# Fitting a nanobody to a helical face of dynein light chain

How do you cover a hydrophobic patch that has charged groups all around it? This largely helical site on dynein light chain from Ascaridoidea mixes alanine, isoleucine and valine with lysines, acids and an arginine. A binder has to bury the nonpolar surface while leaving each charge either water or a partner.

The target sequence: MEQKLRVSLTVSKMTSDMEQDAIACAKIAAVKYQSKSDIAAYVREQFDKRYMPRWHCIVADDFGYSVVPDPMNYICFELGSYGVLLFKSG

The starting nanobody (VHH): QVQLVESGGGVVQAGGSLRLSCAASGSGFSIVYMAWYRQAPGNVRRLVAAIAAISDVTNYEDSVRGRFTISRDNAENTVSLQMNSLKPEDTAIYYCNVDYYDRVTKRYEESWGQGTQVTVSS

The two are predicted to dock like this:
Amino acid sequence: MEQKLRVSLTVSKMTSDMEQDAIACAKIAAVKYQSKSDIAAYVREQFDKRYMPRWHCIVADDFGYSVVPDPMNYICFELGSYGVLLFKSG
Amino acid sequence: QVQLVESGGGVVQAGGSLRLSCAASGSGFSIVYMAWYRQAPGNVRRLVAAIAAISDVTNYEDSVRGRFTISRDNAENTVSLQMNSLKPEDTAIYYCNVDYYDRVTKRYEESWGQGTQVTVSS
């Protein structure tokens, strides 16, 4: 049985196109891969290709974070049971 | 709130082709992700192909890679699945699946089609 992957935004500081693309890429990765590391790597790689390096991505059940992203290049959302942080810095 | 209308299923001989289509209707939404799933008799529903609405990112099940092509028409909110070199193993009910952003409620939601039968005979 395939798990339903509900999406809920925690914070978004990016264009609506980028936001929607981050969510779509994460869902595609979550269907293809079971490993959180593989999901994070896939999303990061797609964003490096499309929106220029350097992106960073964390996928975990529960985490705290403190980052200083480039302006308008950061999103944090829930995908099913885990959180996704995606941002550009450097 | 998004309604999906599927079409294009049917019966075809092995080696043949079919094109499935799924149109999303409603207002006040943005499509995020569109996909085709299939369910063969006695089996669970499984992903066939998916496409992101903004980028060119796609994903295909290994058994259909090179034979099936997913594509979208953003102006018509339509996703299509071109199925070439069909095999009897492709026989299944095919379901359209869409994730969308509802601009009124400001939530991400999903919708499923009713399914369309594809039967590939020898």
């Amino acid at each position: 049985m395939e798990q339903k992957l509900r999406v809920s935004l925690t914070v978004s500081k990016m264009t609506s196109d980028m936001e929607q693309d981050a969510i779509a890429c994460a869902k595609i990765a979550a269907v293809k891969y079971q490993s959180k590391s593989d999901i994070a790597a896939y999303v990061r790689e797609q964003f490096d290709k499309r929106y220029m390096p350097r992106w960073h991505c964390i996928v975990a059940d529960d985490f705290g974070y403190s980052v200083v992203p480039d302006p308008m290049n950061y999103i944090c959302f829930e995908l099913g049971s885990y959180g996704v942080l995606l941002f550009k810095s450097g | 709130q998004v309604q999906l209308v599927e079409s294009g299923g049917g019966v075809v001989q092995a080696g043949g082709s079919l094109r499935l289509s799924c149109a999303a209707s409603g207002s006040g939404f943005s499509i995020v992700y569109m996909a085709w799933y299939r369910q063969a008799p006695g089996n669970v529903r499984r992903l066939v192909a998916a496409i992101a609405a903004i980028s060119d990112v796609t994903n295909y099940e290994d058994s259909v890679r090179g034979r099936f092509t997913i594509s979208r028409d953003n102006a018509e909110n339509t996703v299509s699945l071109q199925m070439n070199s069909l095999k009897p193993e492709d026989t299944a009910i095919y379901y359209c699946n869409v994730d969308y952003y509802d601009r009124v409620t400001k939530r991400y939601e999903e919708s499923w089609g009713q399914g369309t039968q594809v039967t590939v005979s020898s």

Every structure and outcome here comes from computational prediction and assessment of the interface, with nothing measured. Numbering is sequential along each chain and follows no antibody scheme. Replacements are always in the binder, and each design is built on and compared with the running best.

## 1. Val32 to His

Val32, in CDR1, rests against target Gln20, Ile23 and Ala24. It would seem that histidine here leaves predicted affinity lower, so valine stays. The model cannot place this design reliably, which leaves no new contacts to interpret.

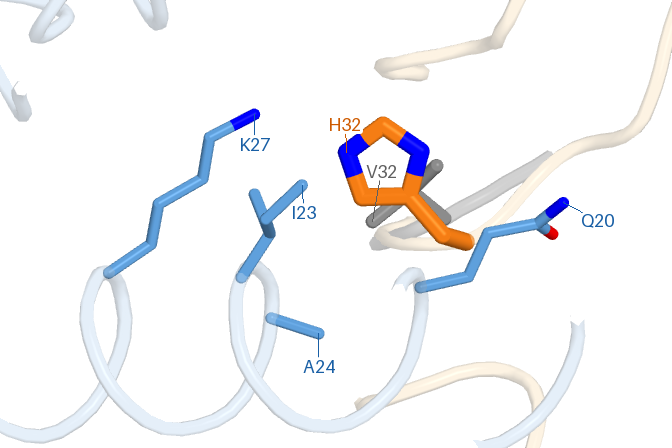
Val32 to His, with the old side chain gray, the new one orange, and target Gln20, Ile23, Ala24 and Lys27 blue. Throughout, dashed lines are the polar contacts of just the one model drawn; the text follows the consensus of the predictions, so the two can differ.

## 2. Ile31 to Thr

Ile31 of CDR1 only grazes target Gln20. The predicted effect of threonine on binding is strongly negative, and it is dropped. No dependable binding mode emerges, and so faint an original contact does not explain the loss.

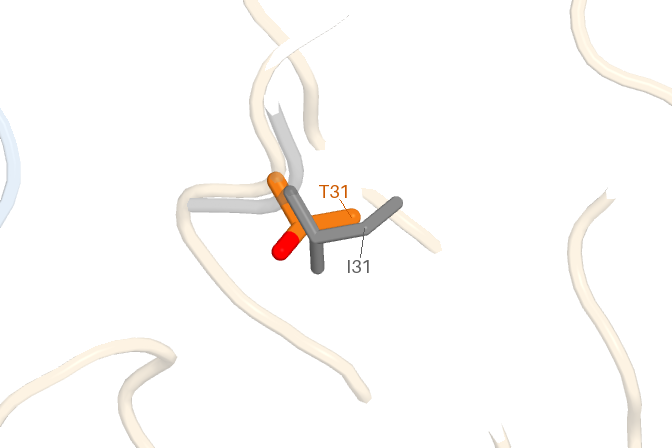
Ile31 to Thr, laid onto the earlier design's pose, with no target residue near enough to draw.

## 3. Ser55 to Trp

Ser55, in CDR2, hydrogen-bonds to target Asp21 and lies against Arg50. Incorporating tryptophan is expected to reduce affinity sharply, so the running best stands. The resulting complex is uncertain. Perhaps the loop, with its present neighbours, cannot seat a ring that would repay the lost hydroxyl.

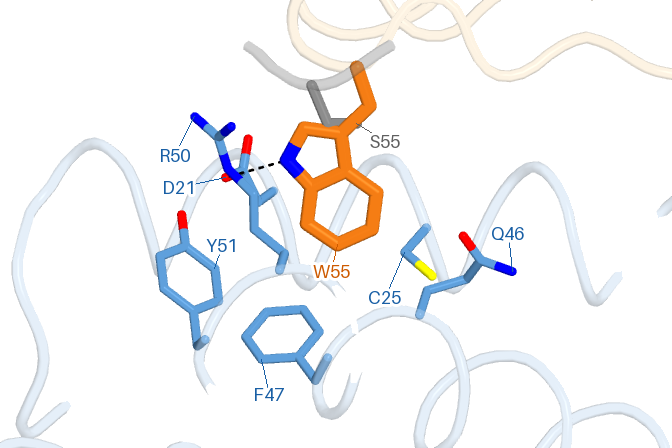
Ser55 to Trp, with target Asp21, Cys25, Gln46, Phe47, Arg50 and Tyr51.

## 4. Ile54 to Arg and Ser55 to Gly

In CDR2, Ile54 touches target Asp17 and Asp21, while Ser55 bonds to that same Asp21. The pair appears to leave computed affinity far lower and is discarded. Arginine near acids looks reasonable, but without a trustworthy structure I cannot say where it goes or which replacement does the damage.

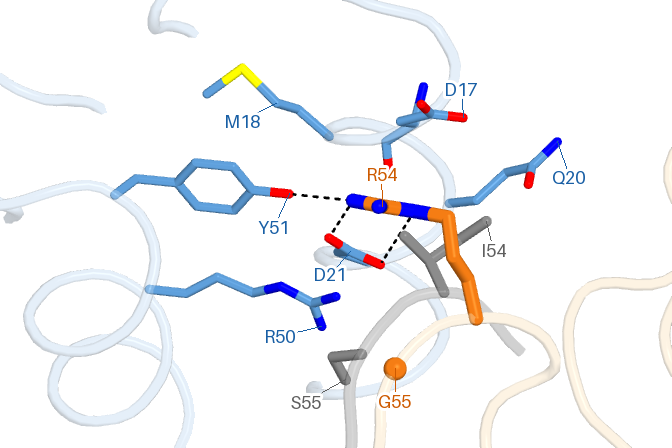
Ile54 to Arg and Ser55 to Gly, with target residues including Asp17, Asp21 and Arg50.

## 5. Ile54 to Ser

Now only Ile54 changes, beside target Asp17 and Asp21. The modelled effect is strongly negative, so isoleucine remains. The binder finds no convincing position. Serine may offer too little nonpolar bulk to support the loop.

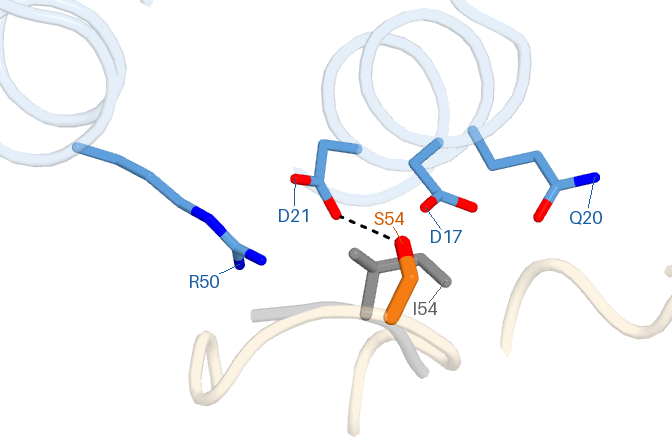
Ile54 to Ser, with target Asp17, Gln20, Asp21 and Arg50.

## 6. Ser55 to Arg

Ser55 contacts both an acid and a base on the target, Asp21 and Arg50. Incorporating arginine is predicted to reduce affinity greatly, and it is not kept. The geometry is unresolved, so repulsion from target Arg50 is only a guess.

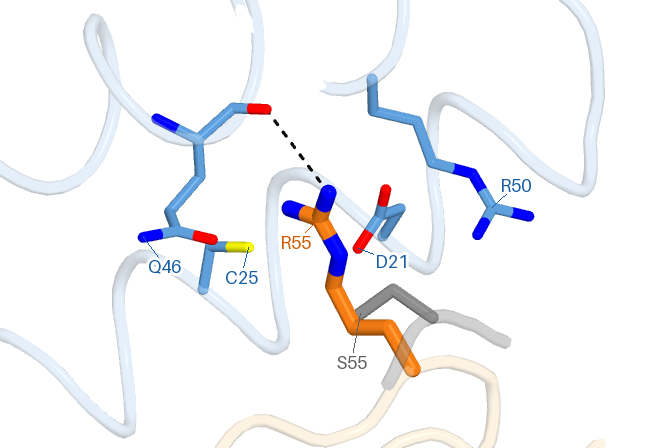
Ser55 to Arg, with target Asp21, Cys25, Gln46 and Arg50.

## 7. Tyr33 to Asp

Tyr33 of CDR1 lies across target Lys27 and Ile28. It would seem that aspartate leaves predicted affinity far lower, so tyrosine stays. No reliable complex results. A possible salt bridge probably cannot repay losing the ring and putting charge beside a hydrophobic patch.

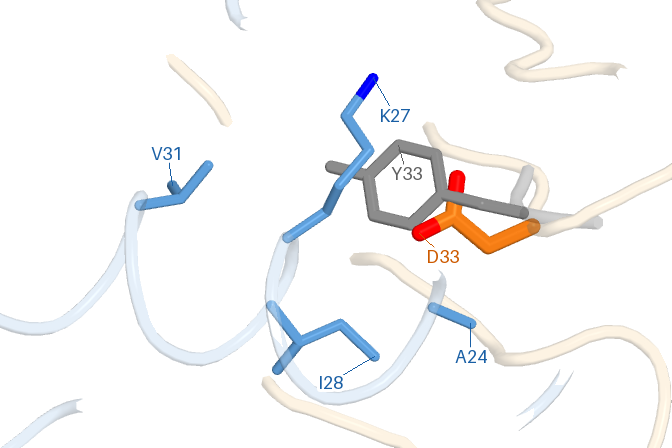
Tyr33 to Asp, laid onto the earlier design's pose, with target Ala24, Lys27, Ile28 and Val31.

## 8. Asn59 to His

Asn59, in CDR2, touches target Ile28. The computed effect of histidine on binding is positive, and this becomes the running best. His59 sits against target Val31 and Lys32, and the backbone of binder Thr58 gains a hydrogen bond to that lysine. The ring plausibly secures this end of the helix.

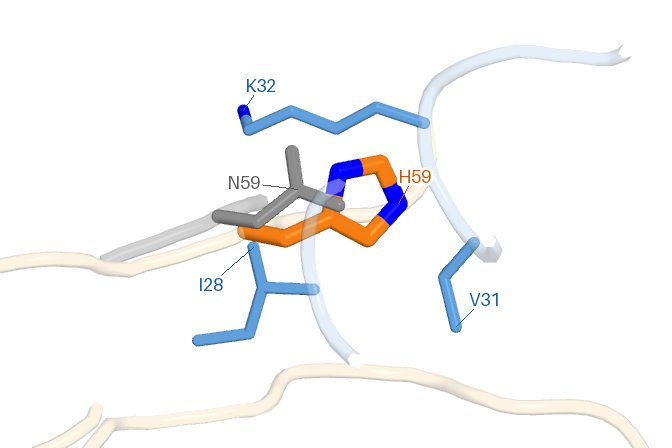
Asn59 to His, with target Ile28, Val31 and Lys32.

## 9. Val32 to His

With His59 in place, Val32 still contacts target Gln20, Ile23 and Ala24. Incorporating histidine is now predicted to boost affinity, and it carries forward. His32 keeps those contacts and hydrogen-bonds to target Lys27, while binder Ser30 and Asn97 gain bonds to target Gln20 and Lys4, respectively. Only His59 distinguishes this from design 1, so it may hold the binder where the new ring can reach a partner.

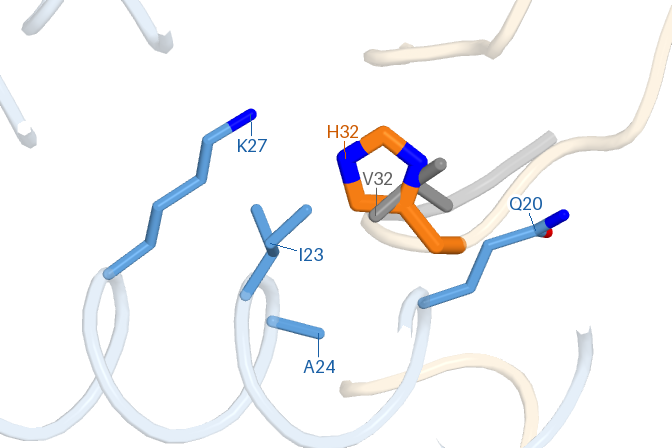
Val32 to His, with target Gln20, Ile23, Ala24 and Lys27.

## 10. Ser55 to Trp

Ser55 still bonds to target Asp21 and touches Arg50, now with both new histidines present. Tryptophan appears to leave modelled affinity lower and is set aside. The ring merely brushes target Arg50. Binder His32 loses its bond to target Lys27, and binder Ile54 loses contact with target Asp17 and Gln20, suggesting that the bulk displaces neighbours without being buried itself.

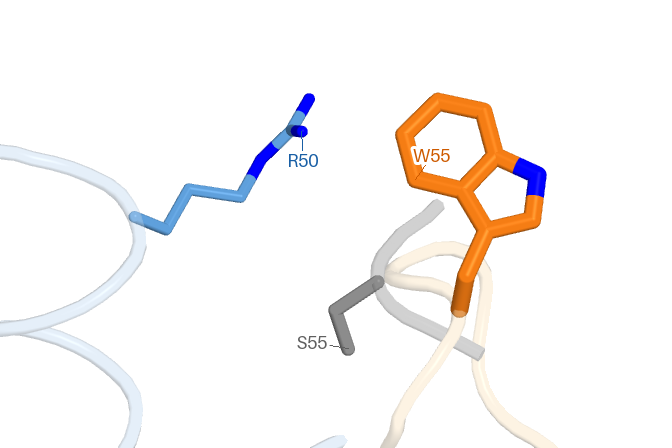
Ser55 to Trp near target Arg50, with the old binder laid onto the new pose.

## 11. Asp99 to Asn

Asp99, in CDR3, forms salt bridges with target Lys4 and Lys27. The predicted effect of asparagine is positive, giving a new running best. Asn99 hydrogen-bonds to target Lys27, while binder Asn97 and Trp112 lose contact with target Lys4, and binder Glu110 ends up near the like-charged target Glu2. These contacts do not explain the gain, though a neutral amide may cost less to remove from water.

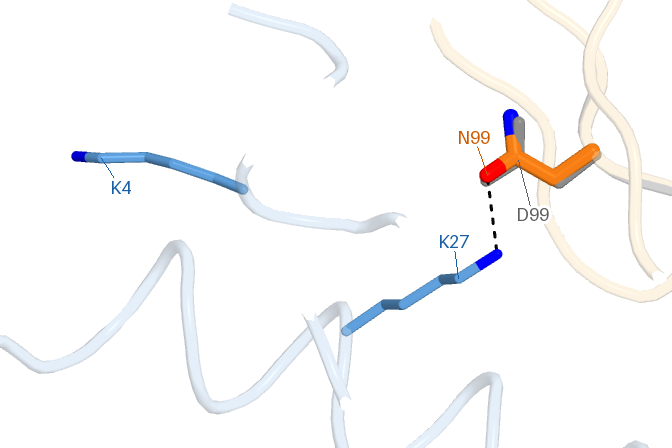
Asp99 to Asn, with target Lys4 and Lys27.

## 12. Ile54 to Val and Ser55 to Trp

Ile54 contacts target Asp17, Gln20 and Asp21 and makes a backbone hydrogen bond to Arg50. Ser55 bonds to target Asp21. Incorporating both replacements is expected to boost affinity, and both are kept.

Val54 hardly reaches target Asp21, but Trp55 settles among target Asp21, Cys25, Gln46, Phe47, Arg50 and Tyr51, with a backbone bond to Arg50. The smaller neighbour may let the indole fit between the helices. Asn99 is also new since design 10, however, so valine cannot take sole credit.

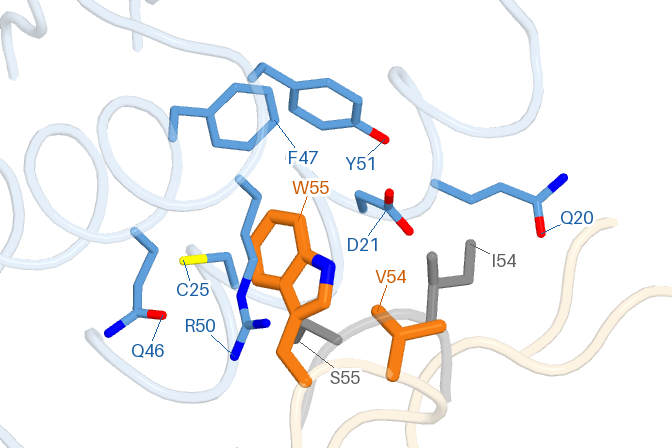
Ile54 to Val and Ser55 to Trp, with target residues including Asp21, Cys25, Phe47, Arg50 and Tyr51.

## 13. His32 to Leu and Glu110 to Lys

His32 touches target Ala24 and hydrogen-bonds to Lys27, whereas Glu110 of CDR3 has no consistent partner. It would seem that the pair leaves predicted affinity far lower, so neither is retained. No credible arrangement emerges. Losing the hydrogen bond or adding positive charge against a lysine-bearing face could each contribute.

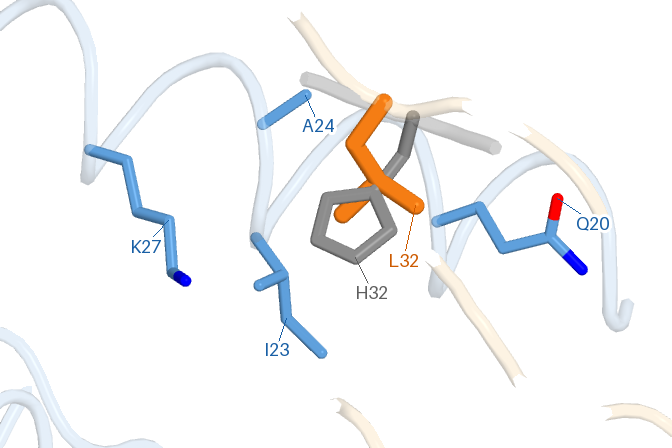
His32 to Leu, with target Gln20, Ile23, Ala24 and Lys27.

## 14. His32 to Ile and Tyr33 to Phe

His32 engages target Ala24 and Lys27, and Tyr33 covers target Leu5, Lys27 and Ile28. The computed effect of replacing both is negative, and the running best stands. Ile32 meets target Gln20 and Ile23, while Phe33 meets target Lys27, Ile28 and Val31. Despite some added CDR2 packing, the hydrogen bonds from binder positions 30 and 32 disappear, and Trp55 loses target Asp21 and Tyr51. Those losses may outweigh the gains, though neither replacement is isolated.

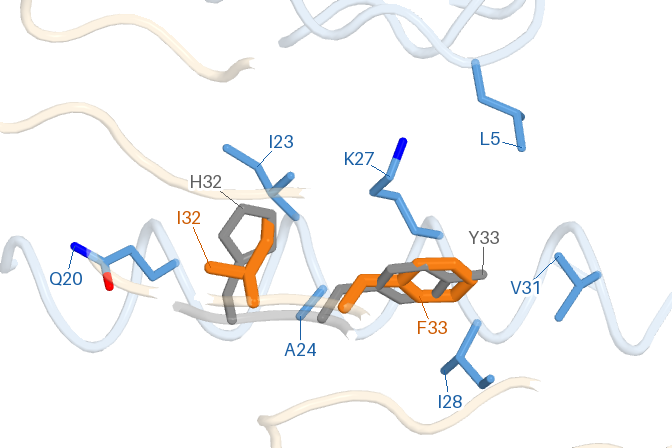
His32 to Ile and Tyr33 to Phe, with target residues including Gln20, Ile23, Lys27, Ile28 and Val31.

## 15. Tyr101 to Trp

Tyr101, in CDR3, makes glancing contact with target Gln20. Incorporating tryptophan is predicted to reduce affinity substantially, so tyrosine stays. The larger ring still only skims Gln20, while binder His32 and Trp55 lose packing against target Lys27 and Tyr51, respectively. It may shift the binder without adding useful contact.

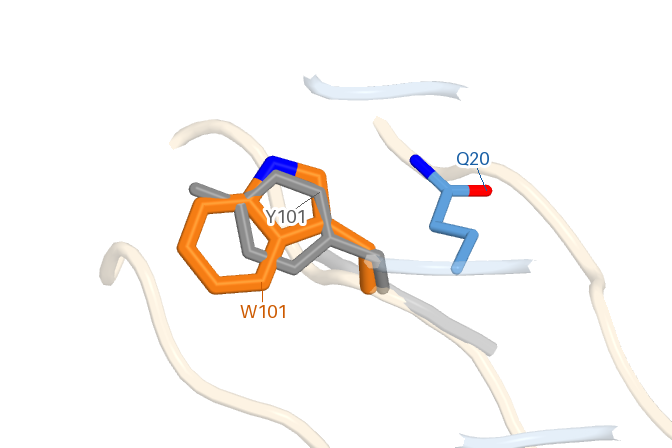
Tyr101 to Trp, with target Gln20.

## 16. Ala52 to Ile

Ala52 of CDR2 sits just within reach of target Ala24 and Ile28. Isoleucine appears to leave modelled affinity far lower and is rejected. It does contact target Ala24, Cys25 and Ile28, and binder Trp55 gains a bond to target Asp21. However, binder His32 loses target Lys27 and binder Tyr33 loses target Leu5. The branched side chain probably acts as a wedge that unseats CDR1.

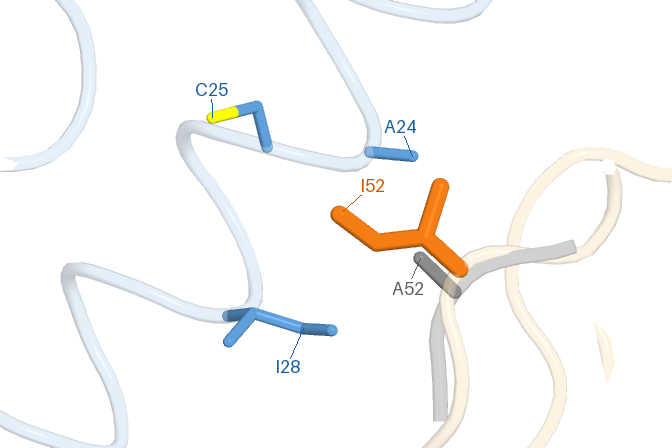
Ala52 to Ile, with target Ala24, Cys25 and Ile28.

## What this target wants from a binder

The overall best is design 12, which combines Val32 to His, Ile54 to Val, Ser55 to Trp, Asn59 to His and Asp99 to Asn. Its predicted binding is far better than that of the starting nanobody, and its interface is modelled with confidence.

Its sequence: QVQLVESGGGVVQAGGSLRLSCAASGSGFSIHYMAWYRQAPGNVRRLVAAIAAVWDVTHYEDSVRGRFTISRDNAENTVSLQMNSLKPEDTAIYYCNVNYYDRVTKRYEESWGQGTQVTVSS

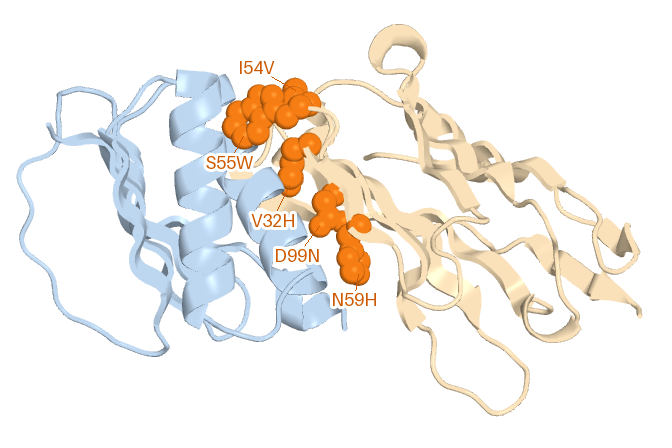
The whole final complex, with the target pale blue, the binder pale orange and side chains that differ from the start as orange spheres.

The predictions favor aromatic cover for the target's nonpolar surface. Binder Tyr33 lies over target Leu5, Lys27 and Ile28, binder Trp55 reaches target Cys25, Phe47 and Tyr51, and binder Tyr108 covers target Val7, Leu9 and Ile23 while bonding to Glu19. Binder Leu47 and Val57 add aliphatic contact, although they, like Tyr108, are never varied.

For the target's Lys27 and Lys32, the predictions favor neutral hydrogen-bonding partners. Binder His32 and Asn99 serve the first, and the Thr58 backbone serves the second, with His59 alongside. Context matters: His32 is favored only once His59 is present, and Trp55 only in the design that also has Val54 and Asn99.

On the binder, the predictions argue against extra bulk at 52 or 101, small polar residues at 31 or 54, aspartate at 33 and arginine at 55. They also disfavor changes that buy local packing at the cost of the bond between binder His32 and target Lys27.